Substitutions in a minibinder against a Mucilaginibacter OmpR family regulator

The target was a DNA-binding response regulator of the OmpR family, from Mucilaginibacter.

Target sequence: MNKKIFIVEDDADLSEAIQLILKGEGYQTAASLDKNSIKGVILHMPDLVLVDNKLKDGLGSELCVAIKNHPLTSHIPVILISGYANLSAIARECGADDYLNKPFEMSELIETVGNHLKHLV

Starting minibinder sequence: MSLPGALRDLVAAARRYDATGSPEARRAWRRAYKRYLRALIRALRRELRAQRRSRRSGRSPRRPSIYLPIGRTHFGELQPVD

In silico complex, binder last:
């Protein structure tokens, strides 16, 4: 597996944990902690983006909308992560391809990512 | 602190926060959460290093089970961190 996953999460420890889990599955990872994440997505051109909906500089759903509306990135699957209720509705509204409710297990993260990368293998 | 010990502390702190909603319980939960994440990161780094060594030797060990942190839906991640 050489697929690349980009993580947008402002909790540095949670971001590192997610990256280590995905690296253990054979993925490459890159991450951003701030509001310049669309630039990071364009720079890295990942195969999938994970976005935490609670970001310090704005809502992760706004970044999801930006990714889906940008001609260079609109094809990239976006998975929304949040601890708030109604995440499925938020995901639909911003065009996210899937979502993960906190709390989630390691297996849920791995399965959800893998499901959206099957078409790219 | 060990990963199982950190998880037990996190669960206990989360239950106290759920029961009280107090600012003190929230801070204790946040501290326990950070300790758990750091213990998890250490464990994940060990597992990644072990996997890389096994792949170089031509062995493919079984993937170990590793817990992810319990999130905040029940325990007060209702406000952004400033």
């Amino acid at each position: 597996m050489n697929k690349k996953i980009f993580i947008v999460e402002d909790d540095a420890d949670l971001s590192e944990a997610i990256q280590l889990i995905l690296k253990g599955e054979g993925y490459q990872t890159a991450a951003s902690l701030d509001k310049n994440s669309i630039k990071g997505v364009i720079l890295h051109m990942p195969d999938l983006v994970l976005v935490d909906n609670k970001l310090k500089d704005g809502l992760g759903s706004e970044l999801c909308v930006a990714i889906k509306n940008h001609p260079l990135t609109s094809h990239i699957p976006v998975i929304l992560i949040s601890g708030y209720a109604n995440l499925s509705a938020i995901a639909r509204e911003c065009g996210a391809d899937d979502y993960l409710n906190k709390p989630f297990e390691m297996s849920e993260l791995i399965e959800t990512v893998g499901n959206h990368l099957k078409h790219l293998v | 602190m060990s990963l199982p010990g950190a998880l037990r502390d996190l669960v206990a702190a989360a239950r106290r926060y759920d029961a009280t909603g107090s600012p003190e319980a929230r801070r204790a939960w946040r501290r326990a959460y950070k300790r758990y994440l750091r213990a998890l990161i250490r464990a994940l780094r060990r597992e990644l290093r072990a996997q890389r060594r096994s792949r170089r030797s031509g062995r493919s060990p079984r993937r170990p089970s590793i817990y992810l942190p319990i999130g905040r839906t029940h325990f007060g991640e209702l406000q952004p961190v400033d």

Every structure and outcome here reflects a computed view of the interface, and none was measured in a lab.

The first variant, L44V/L78W, had a far looser predicted grip on the target than the starting design. In the binder's second helix, L44 had rested against the target's A17, L20 and I21, a hydrophobic patch, while loop residue L78 had only grazed the target's Y84. The variant could not be placed reliably on the target. Valine is shorter than leucine and less comfortable in a helix, which may have mattered, though the tryptophan could also have contributed. The starting design remained the current lead.

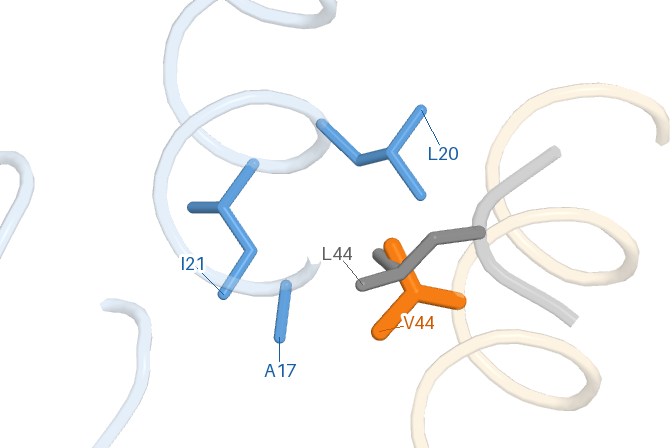
Binder substitution L44V, with the old side chain in gray, the new one in orange and target residues A17, L20 and I21 in blue. These views use one predicted model apiece and draw its polar contacts as dashes; the discussion ignores those that don't recur across predictions.

As a variant of the current lead, K34R/L44M was predicted to be a much weaker binder. K34, also in the second helix, had made only glancing contact with the target's D13, and arginine preserved its charge. Methionine kept position 44 hydrophobic but was longer and more flexible. No dependable binding arrangement emerged, so a poorer fit at 44 was only a plausible explanation.

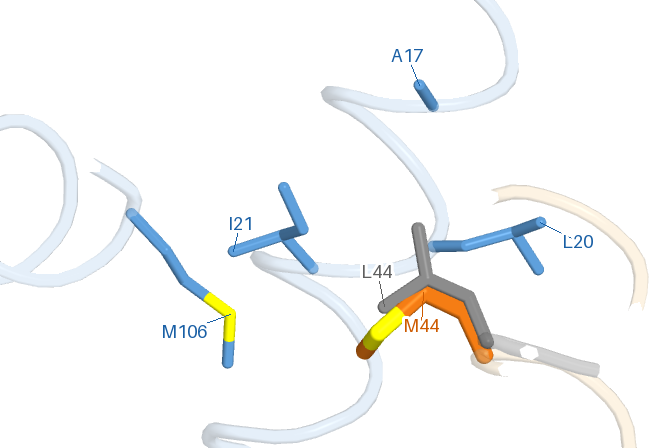
Binder substitution L44M beside target residues A17, L20, I21 and M106.

The binder bearing L44V/L48S fell far short of the current lead in the prediction. L48, one helical turn beyond L44, had leaned on the target's K23, whose long hydrocarbon stem can support a leucine. Shrinking both leucines, and making one polar, probably removed too much nonpolar surface from this face of the helix. The variant's position on the target was uncertain.

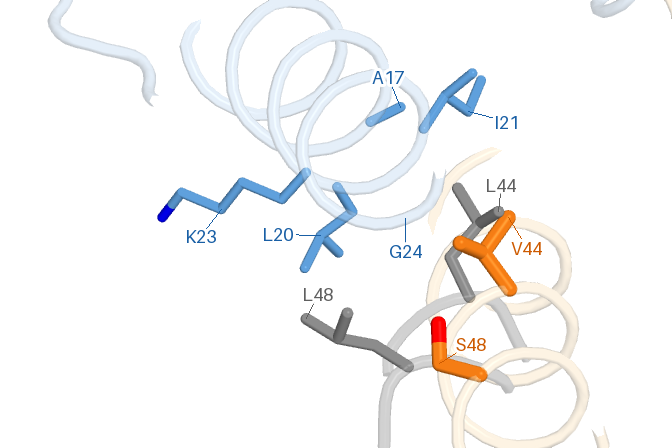
Binder substitutions L44V/L48S with target residues A17, L20, I21, K23 and G24.

With L37M/I41D, the modelled grip was far looser than before. These second-helix residues had both touched the target, L37 at D13 and L14, and I41 at D13, E16, A17 and L20. There were no trustworthy new contacts to inspect. An aspartate at 41 would have brought negative charge close to the target's acidic side chains while giving up hydrophobic packing, making it the likelier culprit.

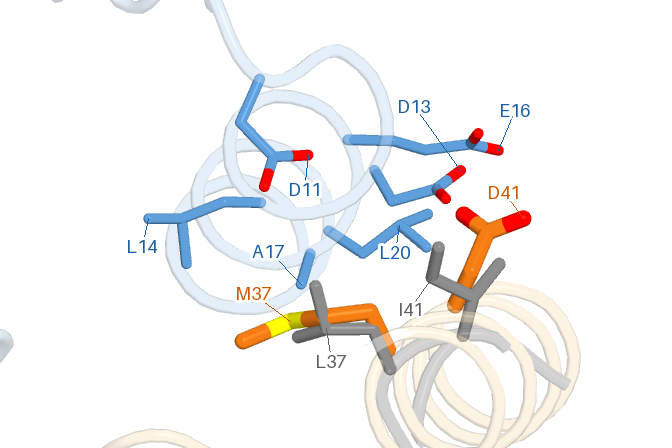
L37M/I41D, with the variant laid onto the earlier design's pose, near target residues D13, L14, E16, A17 and L20.

L48F/Q79S came out as a weaker predicted binder than the current lead. Phenylalanine at 48 lost the leucine's contact with the target's K23 and found no lasting replacement. In the binder's loop, S79 brushed the target's K102, where Q79 had had no regular partner, and Y67 gained packing against the target's E105. Those additions apparently did not make up for the loss on the helix.

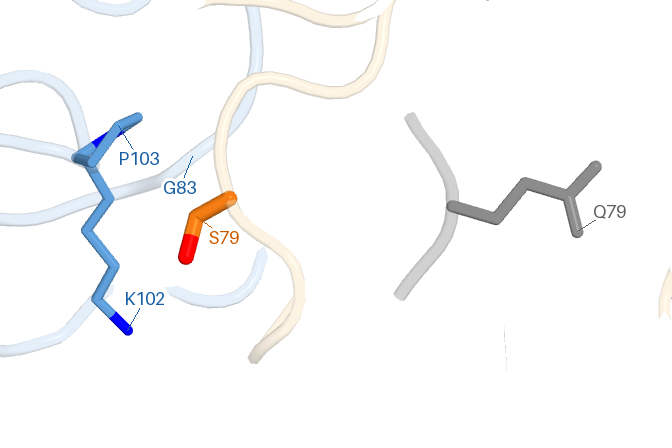
Q79S, with the old binder laid onto the new pose, near target residues G83, K102 and P103.

The binder carrying I41H/R45K underperformed the current lead by a wide computed margin. R45, in the second helix, had formed a salt bridge with the target's E16 and lain against its L20. Lysine retained the charge with less reach, while histidine put a polar ring where I41 had covered the target's A17 and L20. Either change might explain why no convincing complex was found.

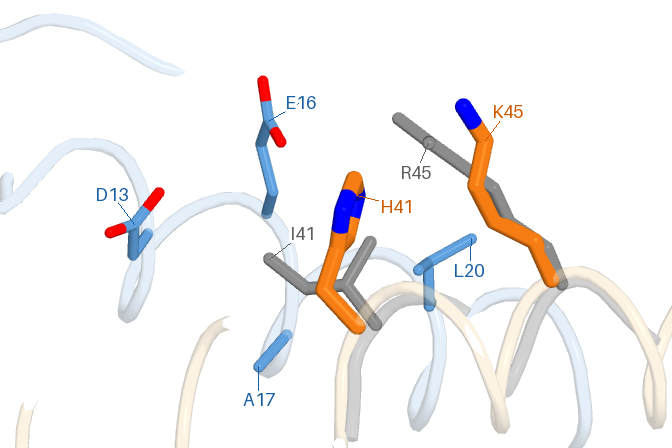
Binder substitutions I41H/R45K with target residues D13, E16, A17 and L20.

The E47D/P64R variant's predicted grip was about as tight as before. Position 47 in the second helix made no sustained target contact with either acidic side chain, and loop position 64 only skimmed the target's M106 as proline or arginine. The binder shifted on the target, but the result fitted two peripheral positions. Neither substitution was kept.

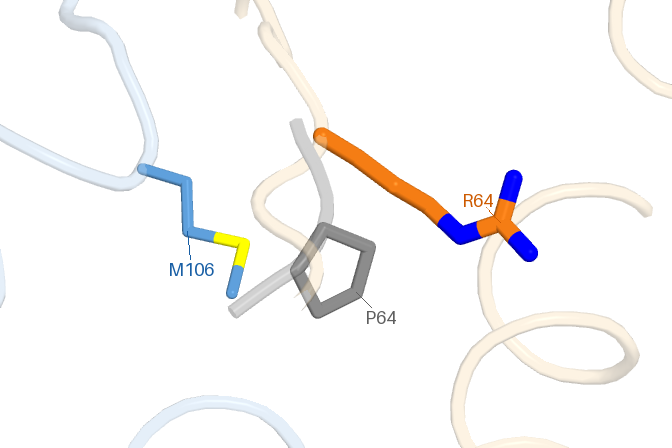
P64R, with the old binder superimposed on the new pose, beside target residue M106.

Relative to the current lead, L44A/V81W was a weaker binder in the prediction. Alanine left just a methyl group where L44 had met the target's A17, L20 and I21, and V81, near the binder's end, had had no consistent contact. The new placement was unreliable. The drop was smaller than in the valine and methionine variants, a difference the contacts did not explain.

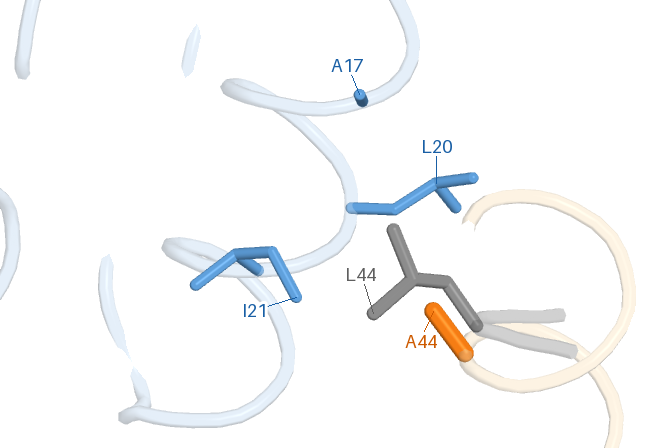
Binder substitution L44A opposite target residues A17, L20 and I21.

The binder bearing I41G/L78Q was predicted to perform far below the current lead. Glycine removed the side chain that had sat among the target's D13, E16, A17 and L20, and it also tends to destabilize helices. L78 had been only lightly engaged with the target's Y84, so position 41 seemed the more probable reason that the binder found no well-defined position.

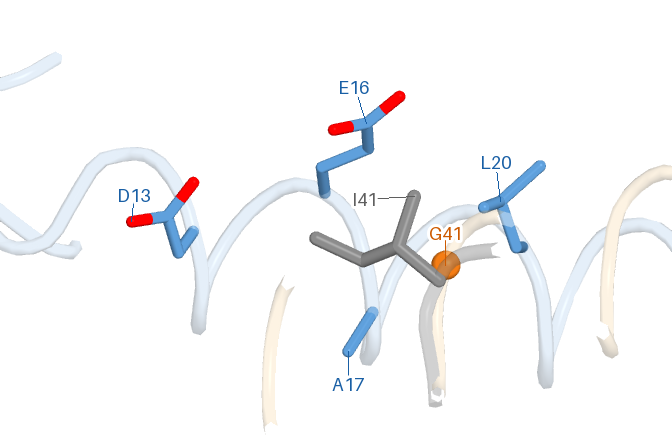
Binder substitution I41G with target residues D13, E16, A17 and L20.

The computed grip of R45I/L68R was much looser than the current lead's. Isoleucine could not reproduce the R45 salt bridge to the target's E16. In the loop, L68 had lightly touched the target's F104, E105 and M106, and arginine may have been a poor match for that partly hydrophobic stretch. With no reliable structure for the complex, neither idea could be checked.

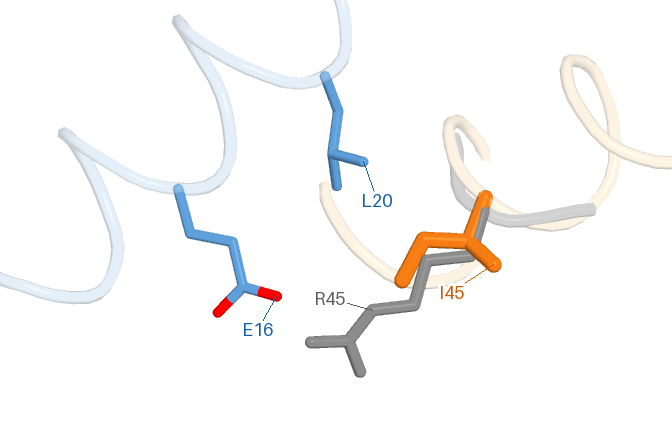
R45I, with the variant laid onto the earlier design's pose, beside target residues E16 and L20.

As a variant of the current lead, R45L/Q79L was expected to bind more weakly. L45 still packed against the target's L20, but the salt bridge to its E16 was gone. The binder moved, L79 settled against the target's K102 and P103, K34 met the target's D13, and R72 paired with the target's E108. Falling behind despite those gains suggested that the bridge from R45 was valuable.

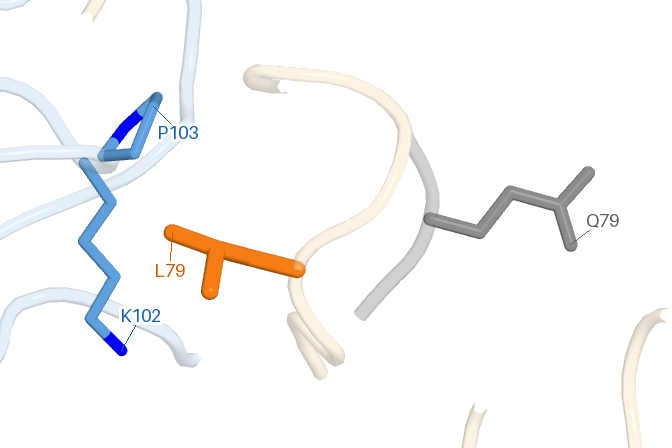
Q79L, with the old binder laid onto the new pose, near target residues K102 and P103.

The binder with R63Y/L68F performed like the current lead in the modelling. Loop residue R63 had made a salt bridge to the target's E25. In a shifted pose, tyrosine hydrogen-bonded to that glutamate and packed against the target's I21, M106 and I110, while F68 only grazed the target's P103 and E105. Added packing may have offset the lost charge pair. The starting design stayed in the lead.

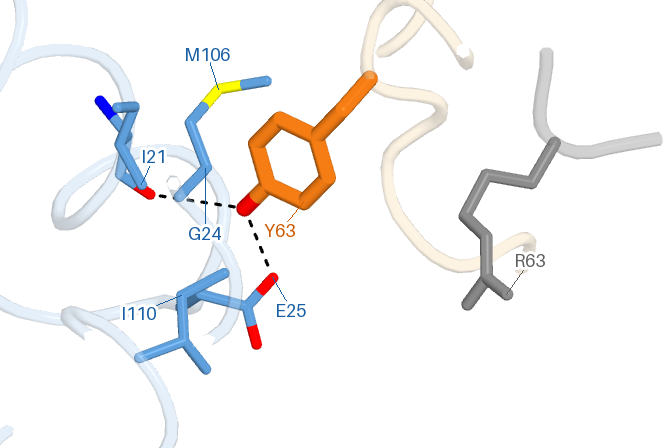
R63Y, with the old binder overlaid on the new pose, among target residues I21, G24, E25, M106 and I110.

The L44W/V81E variant's predicted hold was far looser than before. Tryptophan was probably too bulky for the space that L44 had filled against the target's A17, L20 and I21, whereas V81 had had no stable contact to lose. The binder again lacked a credible placement. Smaller, longer and bulkier replacements at 44 had all accompanied losses, though always alongside a second substitution.

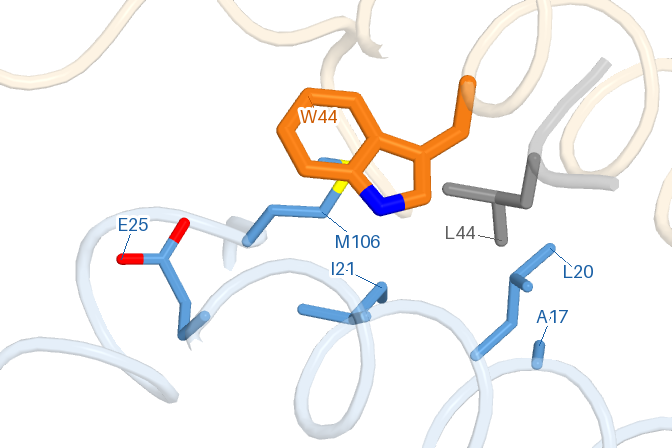
Binder substitution L44W with target residues A17, L20, I21, E25 and M106.

L68I/I70P was a stronger predicted binder than the current lead. Both loop positions had been marginal, with L68 skimming the target's F104, E105 and M106, and I70 its P103. After a shift in pose, I68 packed against the target's I21 and P70 against its P103. Branched isoleucine and cyclic proline both restrict the backbone, so they may have steadied the loop against these nonpolar side chains. Their separate shares were unknown, and the pair was carried forward as the current lead.

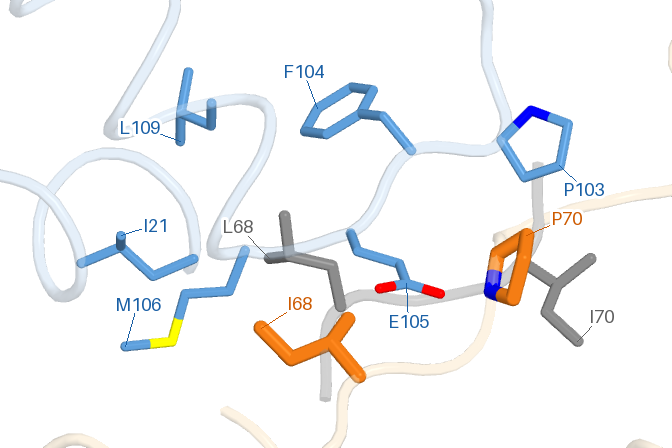
Binder substitutions L68I/I70P with target residues I21, P103, F104, E105, M106 and L109.

The binder bearing Q51E/P70Y underperformed this new lead in the prediction. Position 51 in the second helix touched the target's G24 only lightly in either form. Y70 lay against the target's K102 as well as P103, binder Y33 gained a hydrogen bond to the target's D11, and binder L40 packed against its A17. The contacts therefore did not explain the loss. Giving up proline's rigidity, or adding negative charge near the target's E25, could have been responsible.

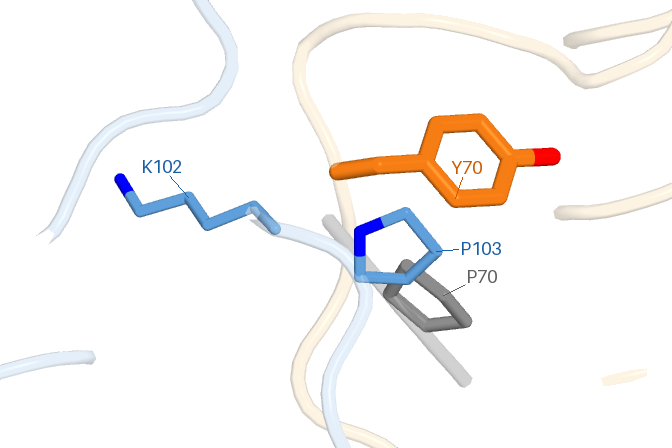
P70Y, with the old binder laid onto the new pose, beside target residues K102 and P103.

With R38L/L40V, both in the second helix, the modelled grip was tighter than before. The R38 salt bridge to the target's D13 gave way to a faint leucine contact, and position 40 still only brushed the target's A17. The gains appeared in the binder's loop as the pose shifted: R63 hydrogen-bonded to the backbone of the target's I21, Y67 packed against its E105, and I68 reached its L14. The benefit thus seemed indirect, perhaps from a reseating of the helix. Both substitutions joined L68I/I70P in the current lead.

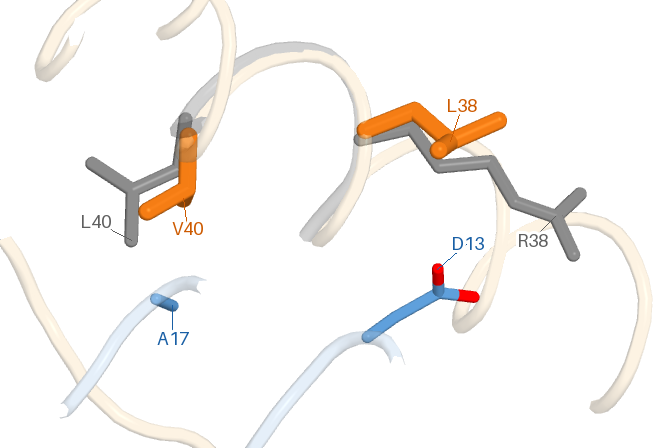
Binder substitutions R38L/L40V with target residues D13 and A17.

As a variant of that lead, P23R/P64R was predicted to bind far more weakly. Position 23 in the second helix had no persistent target contact before or after, and position 64 still just grazed the target's M106. Neighboring R63, however, lost its hydrogen bond to the target's I21 backbone and its packing against the target's G24 and M106. P64R had been tolerated alongside E47D in the starting design, so either P64 had become important for positioning R63 in the newer pose, or P23R did harm from a distance.

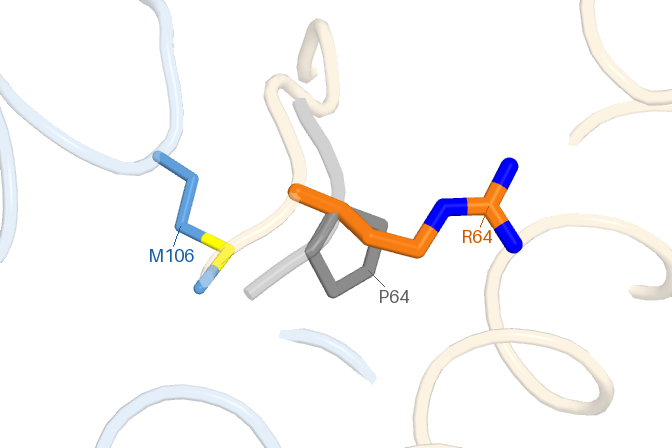
Binder substitution P64R next to target residue M106.

The binder carrying G5A/I66V roughly matched the current lead's predicted performance. Position 5, in the first helix, had no regular target partner in either form. In the loop, V66 kept both the packing and the backbone-to-backbone hydrogen bond that I66 had made with the target's M106, as might be expected of a similar branched side chain. Binder I68 added contact with the target's K102 without evident benefit, and the substitutions were not retained.

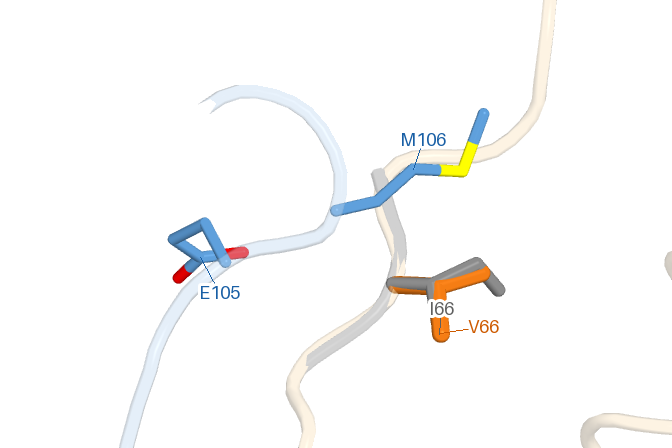
Binder substitution I66V beside target residues E105 and M106.

The best design overall was R38L/L40V/L68I/I70P, which was predicted to bind far better than the starting design and had a confidently modelled interface.

Final sequence: MSLPGALRDLVAAARRYDATGSPEARRAWRRAYKRYLLAVIRALRRELRAQRRSRRSGRSPRRPSIYIPPGRTHFGELQPVD

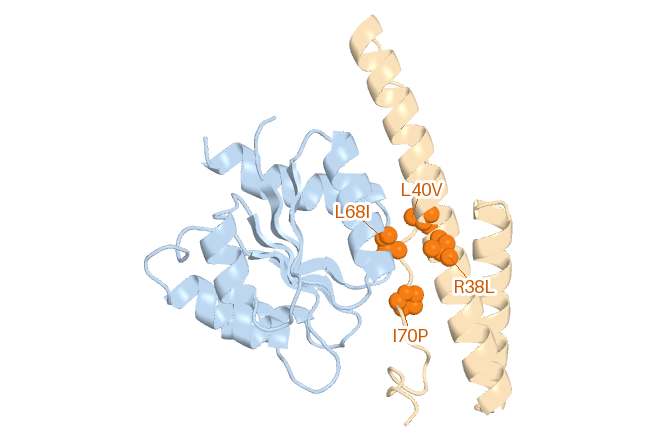
The whole final complex, with the target in pale blue, the binder in pale orange and the side chains that differ from the start as orange spheres.

For this target, the predictions favored a binder helix with a row of medium-sized aliphatic side chains: L37 against the target's D13 and L14, I41 and L44 over its A17, L20 and I21 patch, and L48 along its K23. Polar residues flanked that row in the final design, with K34 and R45 forming salt bridges to the target's D13 and E16, respectively, and Q51 hydrogen-bonding to its G24 backbone. The salt bridge from R38 was dispensable, at least alongside L40V.

The predictions also favored a closely fitted binder loop. I66 and I68 made backbone hydrogen bonds with the target's M106 and F104, respectively, Y67 covered its P103 and E105, and P70 rested on its P103. Branched hydrophobic residues at 66 and 68, with proline at 70, suited this surface. Binder R63 paired with the target's E25, although tyrosine had been tolerated there in an earlier background, and R72 reached the target's G83 and Y84.

Because substitutions always came in pairs, the lessons for single positions remained inferences. With that limit, the predictions argued against polar residues or glycine at binder position 41, against changing the size or shape of L44 or L48, and against replacing R45, even with lysine. They also favored keeping the final design's prolines at 23, 64 and 70, and judging a substitution by how the whole binder sat on the target, since extra contacts alone did not reliably improve predicted binding.